Target, a yippee-like protein from Pezizomycotina: MTAGTERPGEGLQQPTTLHQPSTSESARLSITMGLTYNIYLNSSRIYGCKNCKTHLSNHDDILSRNFRGQHGKAYLFDSVVNVTESEPNERNMTTGRHIVRDIHCRQCKETVGWKYDKAYEASEKYKEGKFILEAELLCTVT

Starting minibinder, 75 residues: QAFERFVRLLLSADWDISELQDLFRALLAELAPGLPARSRRRLERRMRREVERIFIRYYEERRRRRGGRGVDEEA

Backbone model:
């Protein structure tokens, strides 16, 4: 599922703004133009790939900012878009063994973080199915 | 916030994350029964995330108090 828009910005869902395409209109546009378009998030604060600005997630999906990756600070997100996932592999992390997949920007192929498939420690199972994006590899997108 | 203090109170009484989510889903259904389906799903998603954020912060704080490291770092 991808969403594209003919208009700048997607911050219209609230009152007073002139016509902008809805999410369903954006989905129809993507289907009509084929499979080359990425999903465009509709949020007040969007994070994108620092290299190519592809939308990856939004502020409302942040679950925790107390993570670290190879490039320093990292954020745990409830969901991400426009990424591809590598094969799963087991890693020893500071909170124990996990099975993770690196995730890459779909457009530019840069690694942007990882996805937790499994946490072996019961106290860490809240991470399963969640995503890490490394803050250094993100930019804000308006 | 009153909401966060309430969630923390339940966590201190050993409620787990699924019990919390079930409670607030039920409360939302009771308090806002007339919402259109799209609005209800949006509000439910926001509530679920907020409860999850509080859950995560609560246990990260307890981990710090015990002297443990509370973050994952890739090797």
């Amino acid at each position: 599922m991808t969403a594209g828009t003919e208009r700048p910005g997607e911050g219209l869902q609230q009152p007073t703004t002139l016509h902008q395409p809805s999410t369903s209109e954006s989905a129809r546009l993507s289907i009509t133009m084929g499979l080359t378009y990425n999903i465009y998030l509709n949020s007040s604060r969007i994070y994108g790939c620092k290299n190519c600005k592809t939308h990856l997630s939004n502020h409302d999906d942040i679950l925790s900012r107390n993570f670290r990756g190879q490039h320093g600070k990292a954020y745990l997100f409830d969901s991400v878009v426009n990424v591809t996932e590598s094969e799963p592999n087991e890693r020893n992390m500071t909170t124990g063994r996990h099975i993770v997949r690196d995730i890459h920007c779909r457009q530019c192929k840069e690694t942007v973080g990882w996805k937790y498939d499994k946490a072996y420690e019961a106290s860490e199972k809240y991470k399963e199915g969640k995503f890490i994006l490394e803050a250094e590899l993100l930019c804000t997108v308006t | 916030q009153a909401f966060e203090r309430f969630v923390r109170l339940l966590l201190s009484a050993d409620w787990d994350i699924s019990e919390l989510q079930d409670l607030f889903r039920a409360l939302l259904a009771e308090l806002a029964p007339g919402l259109p389906a799209r609005s209800r799903r949006r509000l439910e998603r926001r509530m679920r995330r907020e409860v999850e954020r509080i859950f995560i912060r609560y246990y990260e704080e307890r981990r710090r108090r015990r002297g443990g490291r509370g973050v994952d770092e890739e090797a």

The binder's third helix lies across target L63 and Y126, flanked by charged groups on target D61, D78, E124 and K130. The binder's tail, a loop, reaches target F67, R68 and the stretch from R91 to T95.

Every structure here, and every gain or loss, is a computational estimate rather than a measurement. Each mutant is compared with the parent, the best design so far. Residues belong to the binder unless marked as the target's.

## Mutant 1

Problem: I56 packs against target L63 and Y126, and R63 pairs with target E124. D72 hydrogen-bonds to target T95 and Y116 and pairs with K127. What does I56→A + R63→K + D72→L do?

Solution: It ranks lower, with no reliable pose. Alanine shrinks a hydrophobic contact and leucine cannot make aspartate's polar bonds, so either could be responsible.

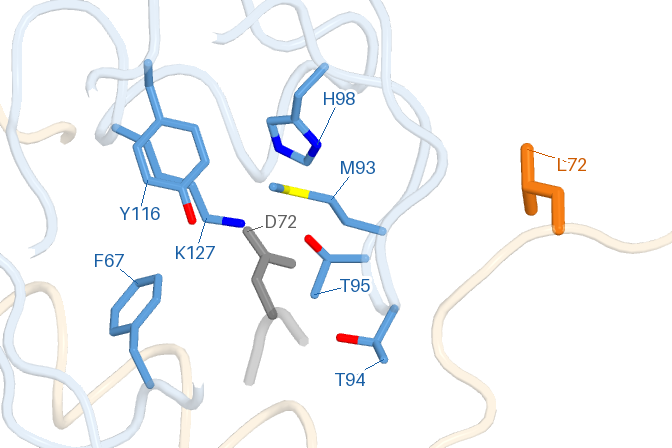
D72→L on the parent's pose near target T95, Y116 and K127, with the old side chain gray, the new one orange and target residues blue. Each close-up shows one of several predicted models, with close polar atoms joined by dashes; only those that persist from model to model count as bonds in the text.

## Mutant 2

Problem: E60 hydrogen-bonds to target S64 and N66, while A75, ending the tail, grazes target N92. How does E60→Q + A75→Q fare?

Solution: It comes out ahead in the prediction and becomes the parent. Q60 keeps both bonds without the charge, and Q75 packs against target N92. Either the neutral amide or the added reach may help.

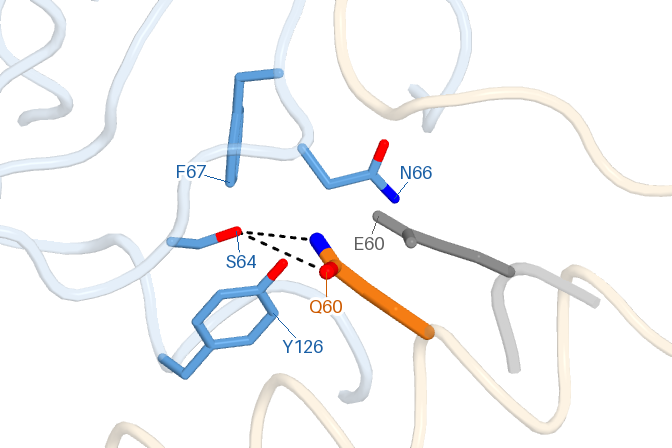
E60→Q beside target S64 and N66.

## Mutant 3

Problem: V71 rests on target F67; I17 in helix 2 and M47 in helix 3 make no lasting contact. What follows from I17→L + M47→V + V71→P?

Solution: The predicted effect is positive, and all three carry forward. In a shifted pose, P71 packs on target N66 and F67, L17 brushes target Y126, and V47 stays clear. E52 gains contact with target L63, and Y59 with target S123. Proline may help by stiffening the tail.

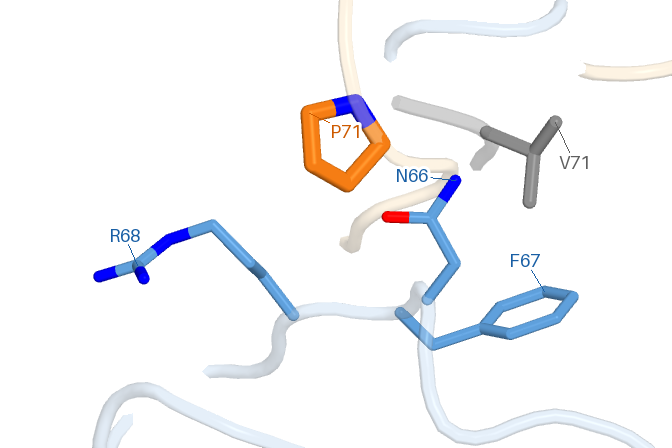
V71→P on the new pose, near target N66, F67 and R68.

## Mutant 4

Problem: L28 in helix 2 is off the interface, and R63 forms a salt bridge with target E124. Where does L28→H + R63→N rank?

Solution: Far lower. N63 only grazes target S123 and E124, and as the binder moves, R48 loses target D78 and R49 loses target L63. The missing bridge may matter, or H28, still without target contact, may disturb the binder's own packing.

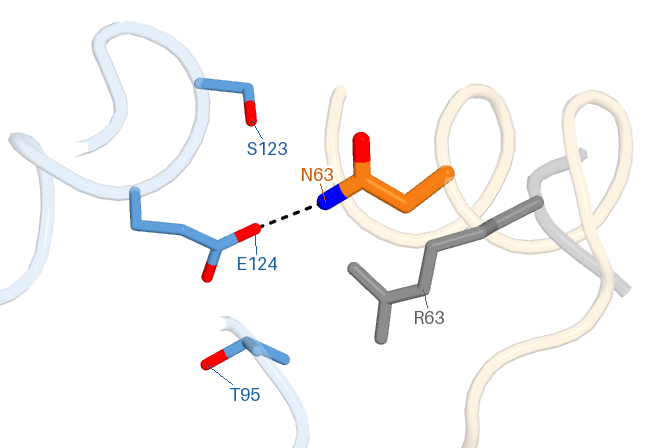
R63→N near target S123 and E124.

## Mutant 5

Problem: L27 and L31 in helix 2 have no steady partners on the target. R69, in the tail, hydrogen-bonds to the backbone of target T94. What about L27→A + L31→V + R69→G?

Solution: It comes out behind in the prediction. The pose changes, bringing A27, V31 and E30 against target R28, while G69 loses target T94. Glycine may loosen the tail more than the new contacts repay.

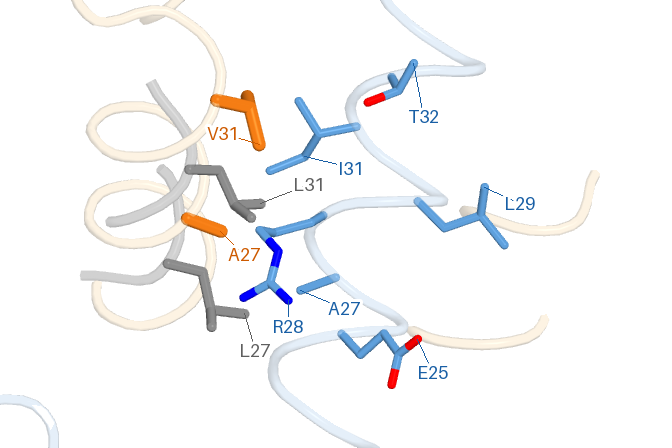
L31→V + L27→A near target A27 and R28.

## Mutant 6

Problem: L27 lacks a target contact. D72 now packs on target F67 and T95, hydrogen-bonds to Y126 and pairs with K127. What is the effect of L27→Y + D72→E?

Solution: The predicted effect is negative. Y27 reaches target I31, but E72 retains only target F67 and a backbone bond to R68. The charge is unchanged, so the extra methylene plausibly misplaces the carboxylate.

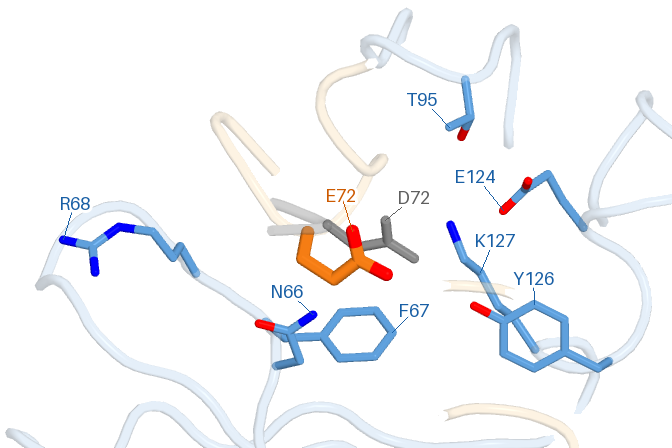
D72→E among target F67, R68, Y126 and K127.

## Mutant 7

Problem: E30 in helix 2 is free of the target, R46 in helix 3 pairs with target D60, and D72 pairs with target K127. How does E30→L + R46→E + D72→S compare?

Solution: It ranks much lower. Neither L30 nor E46 holds the target, and S72 keeps only target F67. Losing both salt bridges is a likely cause, especially as E46 brings negative charge toward an acidic patch.

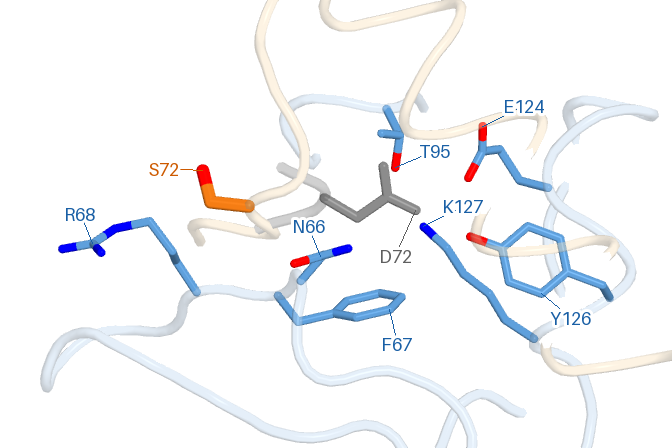
D72→S near target F67, T95 and K127.

## Mutant 8

Problem: F55 packs on target Y126. R69 and E73 both contact target T94, and E73 also touches target R68. What happens with F55→Y + R69→Y + E73→F?

Solution: The mutant comes out far behind in the prediction. Y55 keeps target Y126 and F73 packs on target R68, G69 and T94, but the hydrogen bonds from 69 and 73 vanish. R49 also leaves target L63 and D78. Rings may suit this polar part of the site poorly.

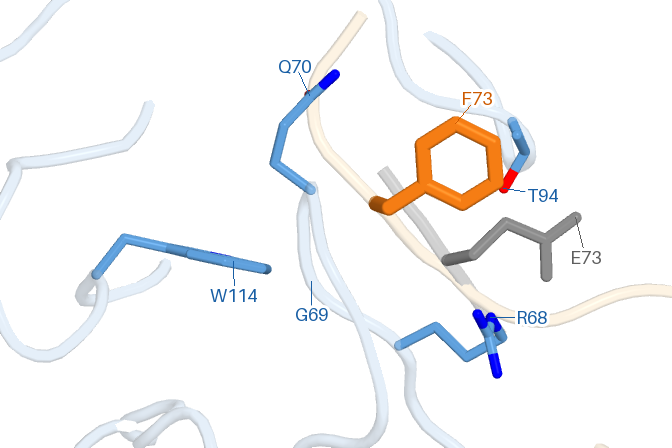
E73→F beside target R68, G69 and T94.

## Mutant 9

Problem: L27 sits off the interface, while R48 in helix 3 pairs with target D78, close to K130. Where does L27→R + R48→K land?

Solution: It ranks far lower. R27 just skims target I31, K48 has no lasting partner, and Y59 loses target S123. Lysine may lack the reach and broad bonding group of arginine, although removing L27 could also hurt.

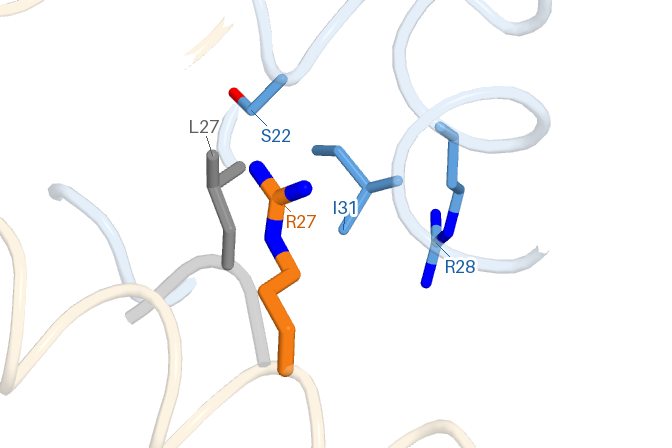
L27→R near target R28 and I31.

## Mutant 10

Problem: R63 pairs with target E124, and E73 lies against target R68 and T94. What does R63→F + E73→N do?

Solution: The predicted effect is strongly negative, and no trustworthy pose emerges. Each change removes a charge near an opposite one on the target, a possible but unconfirmed explanation.

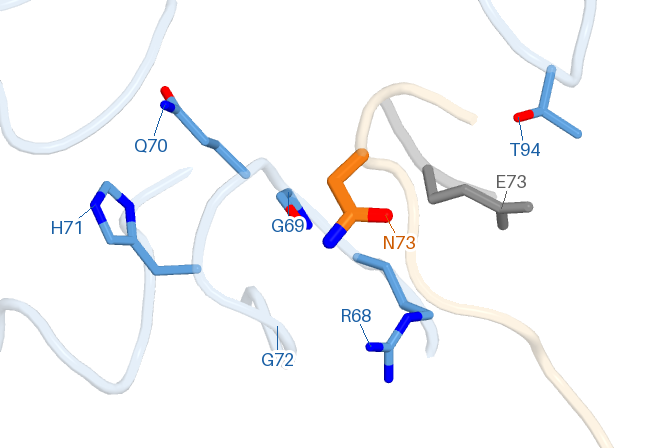
E73→N on the parent's pose, near target R68 and T94.

## Mutant 11

Problem: Neither E19 in helix 2 nor L43 in helix 3 holds a target contact. How does E19→R + L43→F fare?

Solution: It ranks higher and is the new parent. Both new residues remain off the target, though the pose shifts and L31 meets target I31. The contacts do little to explain the gain.

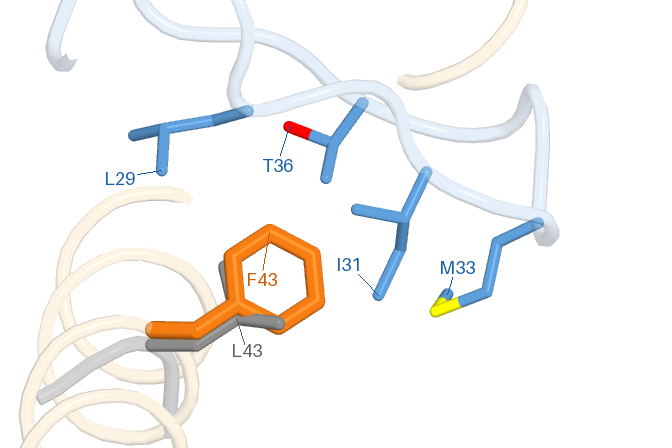
L43→F on the new pose, with target L29, I31 and M33.

## Mutant 12

Problem: F43 is off the interface. R49 pairs with target D61 and packs on target D60, L63 and D78. E52 touches target L63 and pairs with K130. What follows from F43→K + R49→E + E52→H?

Solution: It ranks much lower and yields no dependable pose. Charge reversal at 49 is the natural suspect, since glutamate would face a cluster of aspartates, but it is not tested alone.

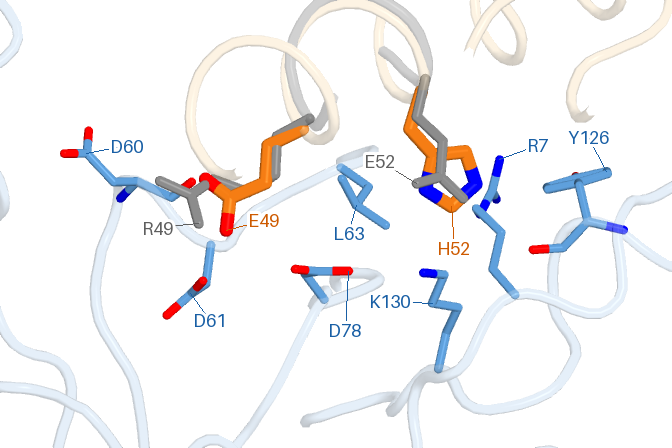
R49→E + E52→H on the parent's pose, near target D60, D61, D78 and K130.

## Mutant 13

Problem: L17 brushes target Y126, and Q60 hydrogen-bonds to target N66. What is the effect of L17→D + Q60→L?

Solution: It comes out well behind in the prediction. D17 loses contact, L60 trades target N66 for Y126, and R48 parts from target D78 as the binder shifts. Position 60 seems to need a hydrogen-bonding group, and a charge at 17 may suit the nearby ring poorly.

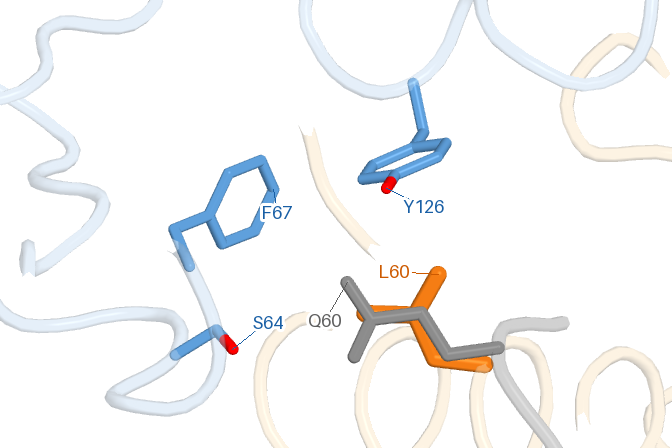
Q60→L on the new pose, near target S64, F67 and Y126.

## Mutant 14

Problem: Q1 at the N-terminus and G70 in the tail have no steady contacts. E52 touches target L63 and pairs with K130, but lies near the like-charged target D78. How does Q1→D + E52→L + G70→P compare?

Solution: The predicted effect is positive, making this the parent. L52 keeps target L63, P70 packs on target R68, and D1 stays free. P71 gains a backbone bond to target R68, and Q60 regains target S64. Relief of repulsion or a stiffer tail may outweigh the salt bridges lost at both 52 and 63.

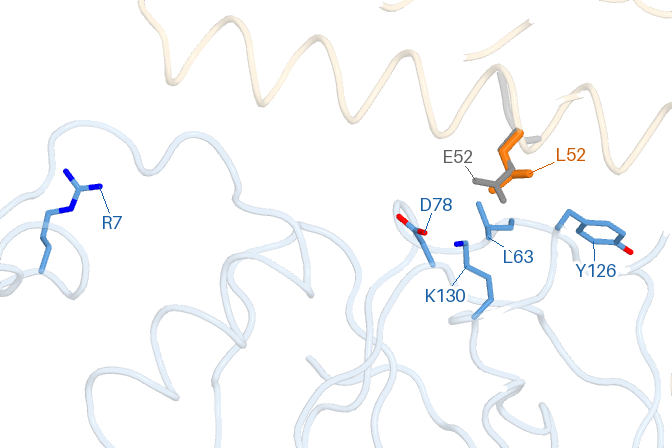
E52→L near target L63, D78 and K130.

## Mutant 15

Problem: R49 pairs with target D61 and D78 and bonds to the D60 backbone. R69 now only grazes target T94, while Q75 packs on target N92, M93 and T94. What about R49→F + R69→Y + Q75→I?

Solution: It ranks lower. F49 packs on target D61, I62, L63 and D78 without polar bonds, and neighboring R48 loses its bridge too. Y69 is unattached, and I75 loses target T94 and a backbone bond to N92. Packing apparently cannot replace charge at the acidic patch.

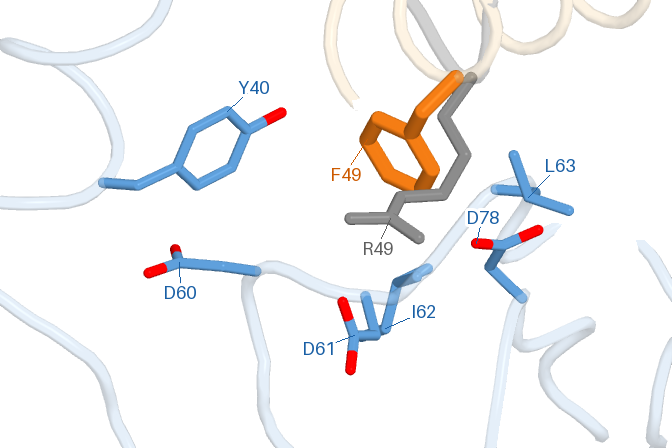
R49→F on the new pose, among target D61, I62, L63 and D78.

## Mutant 16

Problem: R63 now makes only glancing contact with target T94 and T95. P71 packs on target F67 and shares a backbone bond with R68. Where does R63→H + P71→H rank?

Solution: Lower than the parent. H63 has no steady partner. H71 keeps proline's contacts and adds target T95, yet D72 loses its bonds to the backbone of target R68 and T95. Proline may help position its neighbor.

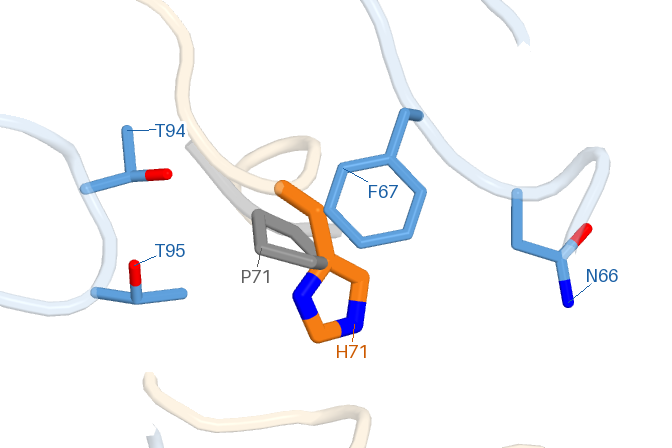
P71→H on the new pose, near target F67 and T95.

## Mutant 17

Problem: I56 packs against target L63 and Y126, R69 skims target T94, and P70 rests on target R68. What does I56→T + R69→Q + P70→F do?

Solution: The predicted effect is sharply negative, with no credible pose. As in mutant 1, a smaller residue at 56 may underfill the hydrophobic contact, though losing the proline could matter as much.

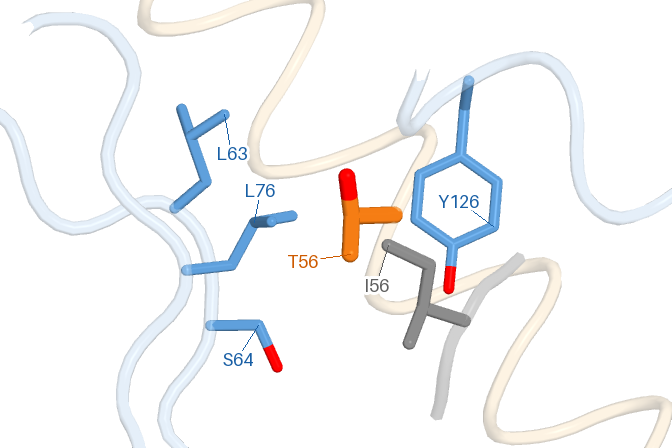
I56→T on the parent's pose, near target L63 and Y126.

## The best design

Mutant 14 is the overall best, carrying the changes of mutants 2, 3 and 11 along with its own. It ranks far higher than the start, and its interface is predicted with confidence.

Final sequence: DAFERFVRLLLSADWDLSRLQDLFRALLAELAPGLPARSRRRFERRVRREVLRIFIRYYQERRRRRGGRPPDEEQ

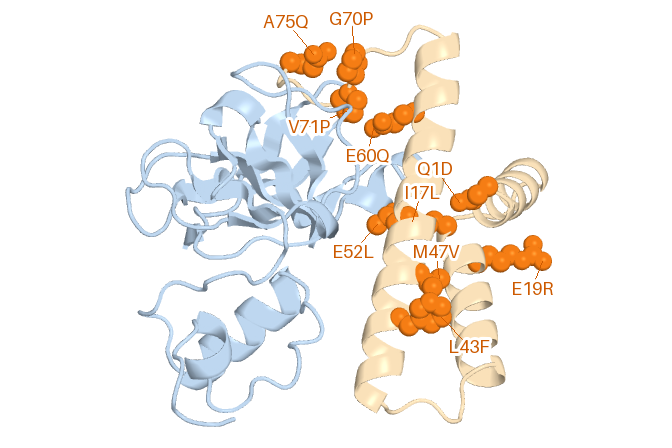
The final complex, with the target pale blue, the binder pale orange and side chains that differ from the start as orange spheres.

## What the target wants

Because changes come in groups, the preferences at single positions are inferences. The predictions favor a hydrophobic center on helix 3, with L52, F55 and I56 covering target L63 and Y126. Beside it, they favor arginines at 48, 49 and 53, facing target D61, D78 and the backbone of D60 and I62. Farther along, Y59 hydrogen-bonds to target S123 and E124, and a glutamine at 60 suits target S64 and N66.

In the tail, they favor prolines at 70 and 71 against target R68 and F67, and a short acid, D72, bonding to target T95, Y116 and K127. E73 pairs with target R68, and Q75 lies along target N92 to T94.

The predictions argue against shrinking I56, putting acids against the target's acidic patch, replacing D72, or trading polar bonds for hydrophobic bulk at 49, 60 or 73. Every mutant that replaces L27, R63 or R69 also ranks lower, although these residues end with little or no target contact. New contacts between helix 2 and the target's N-terminal region are no dependable sign of a predicted gain.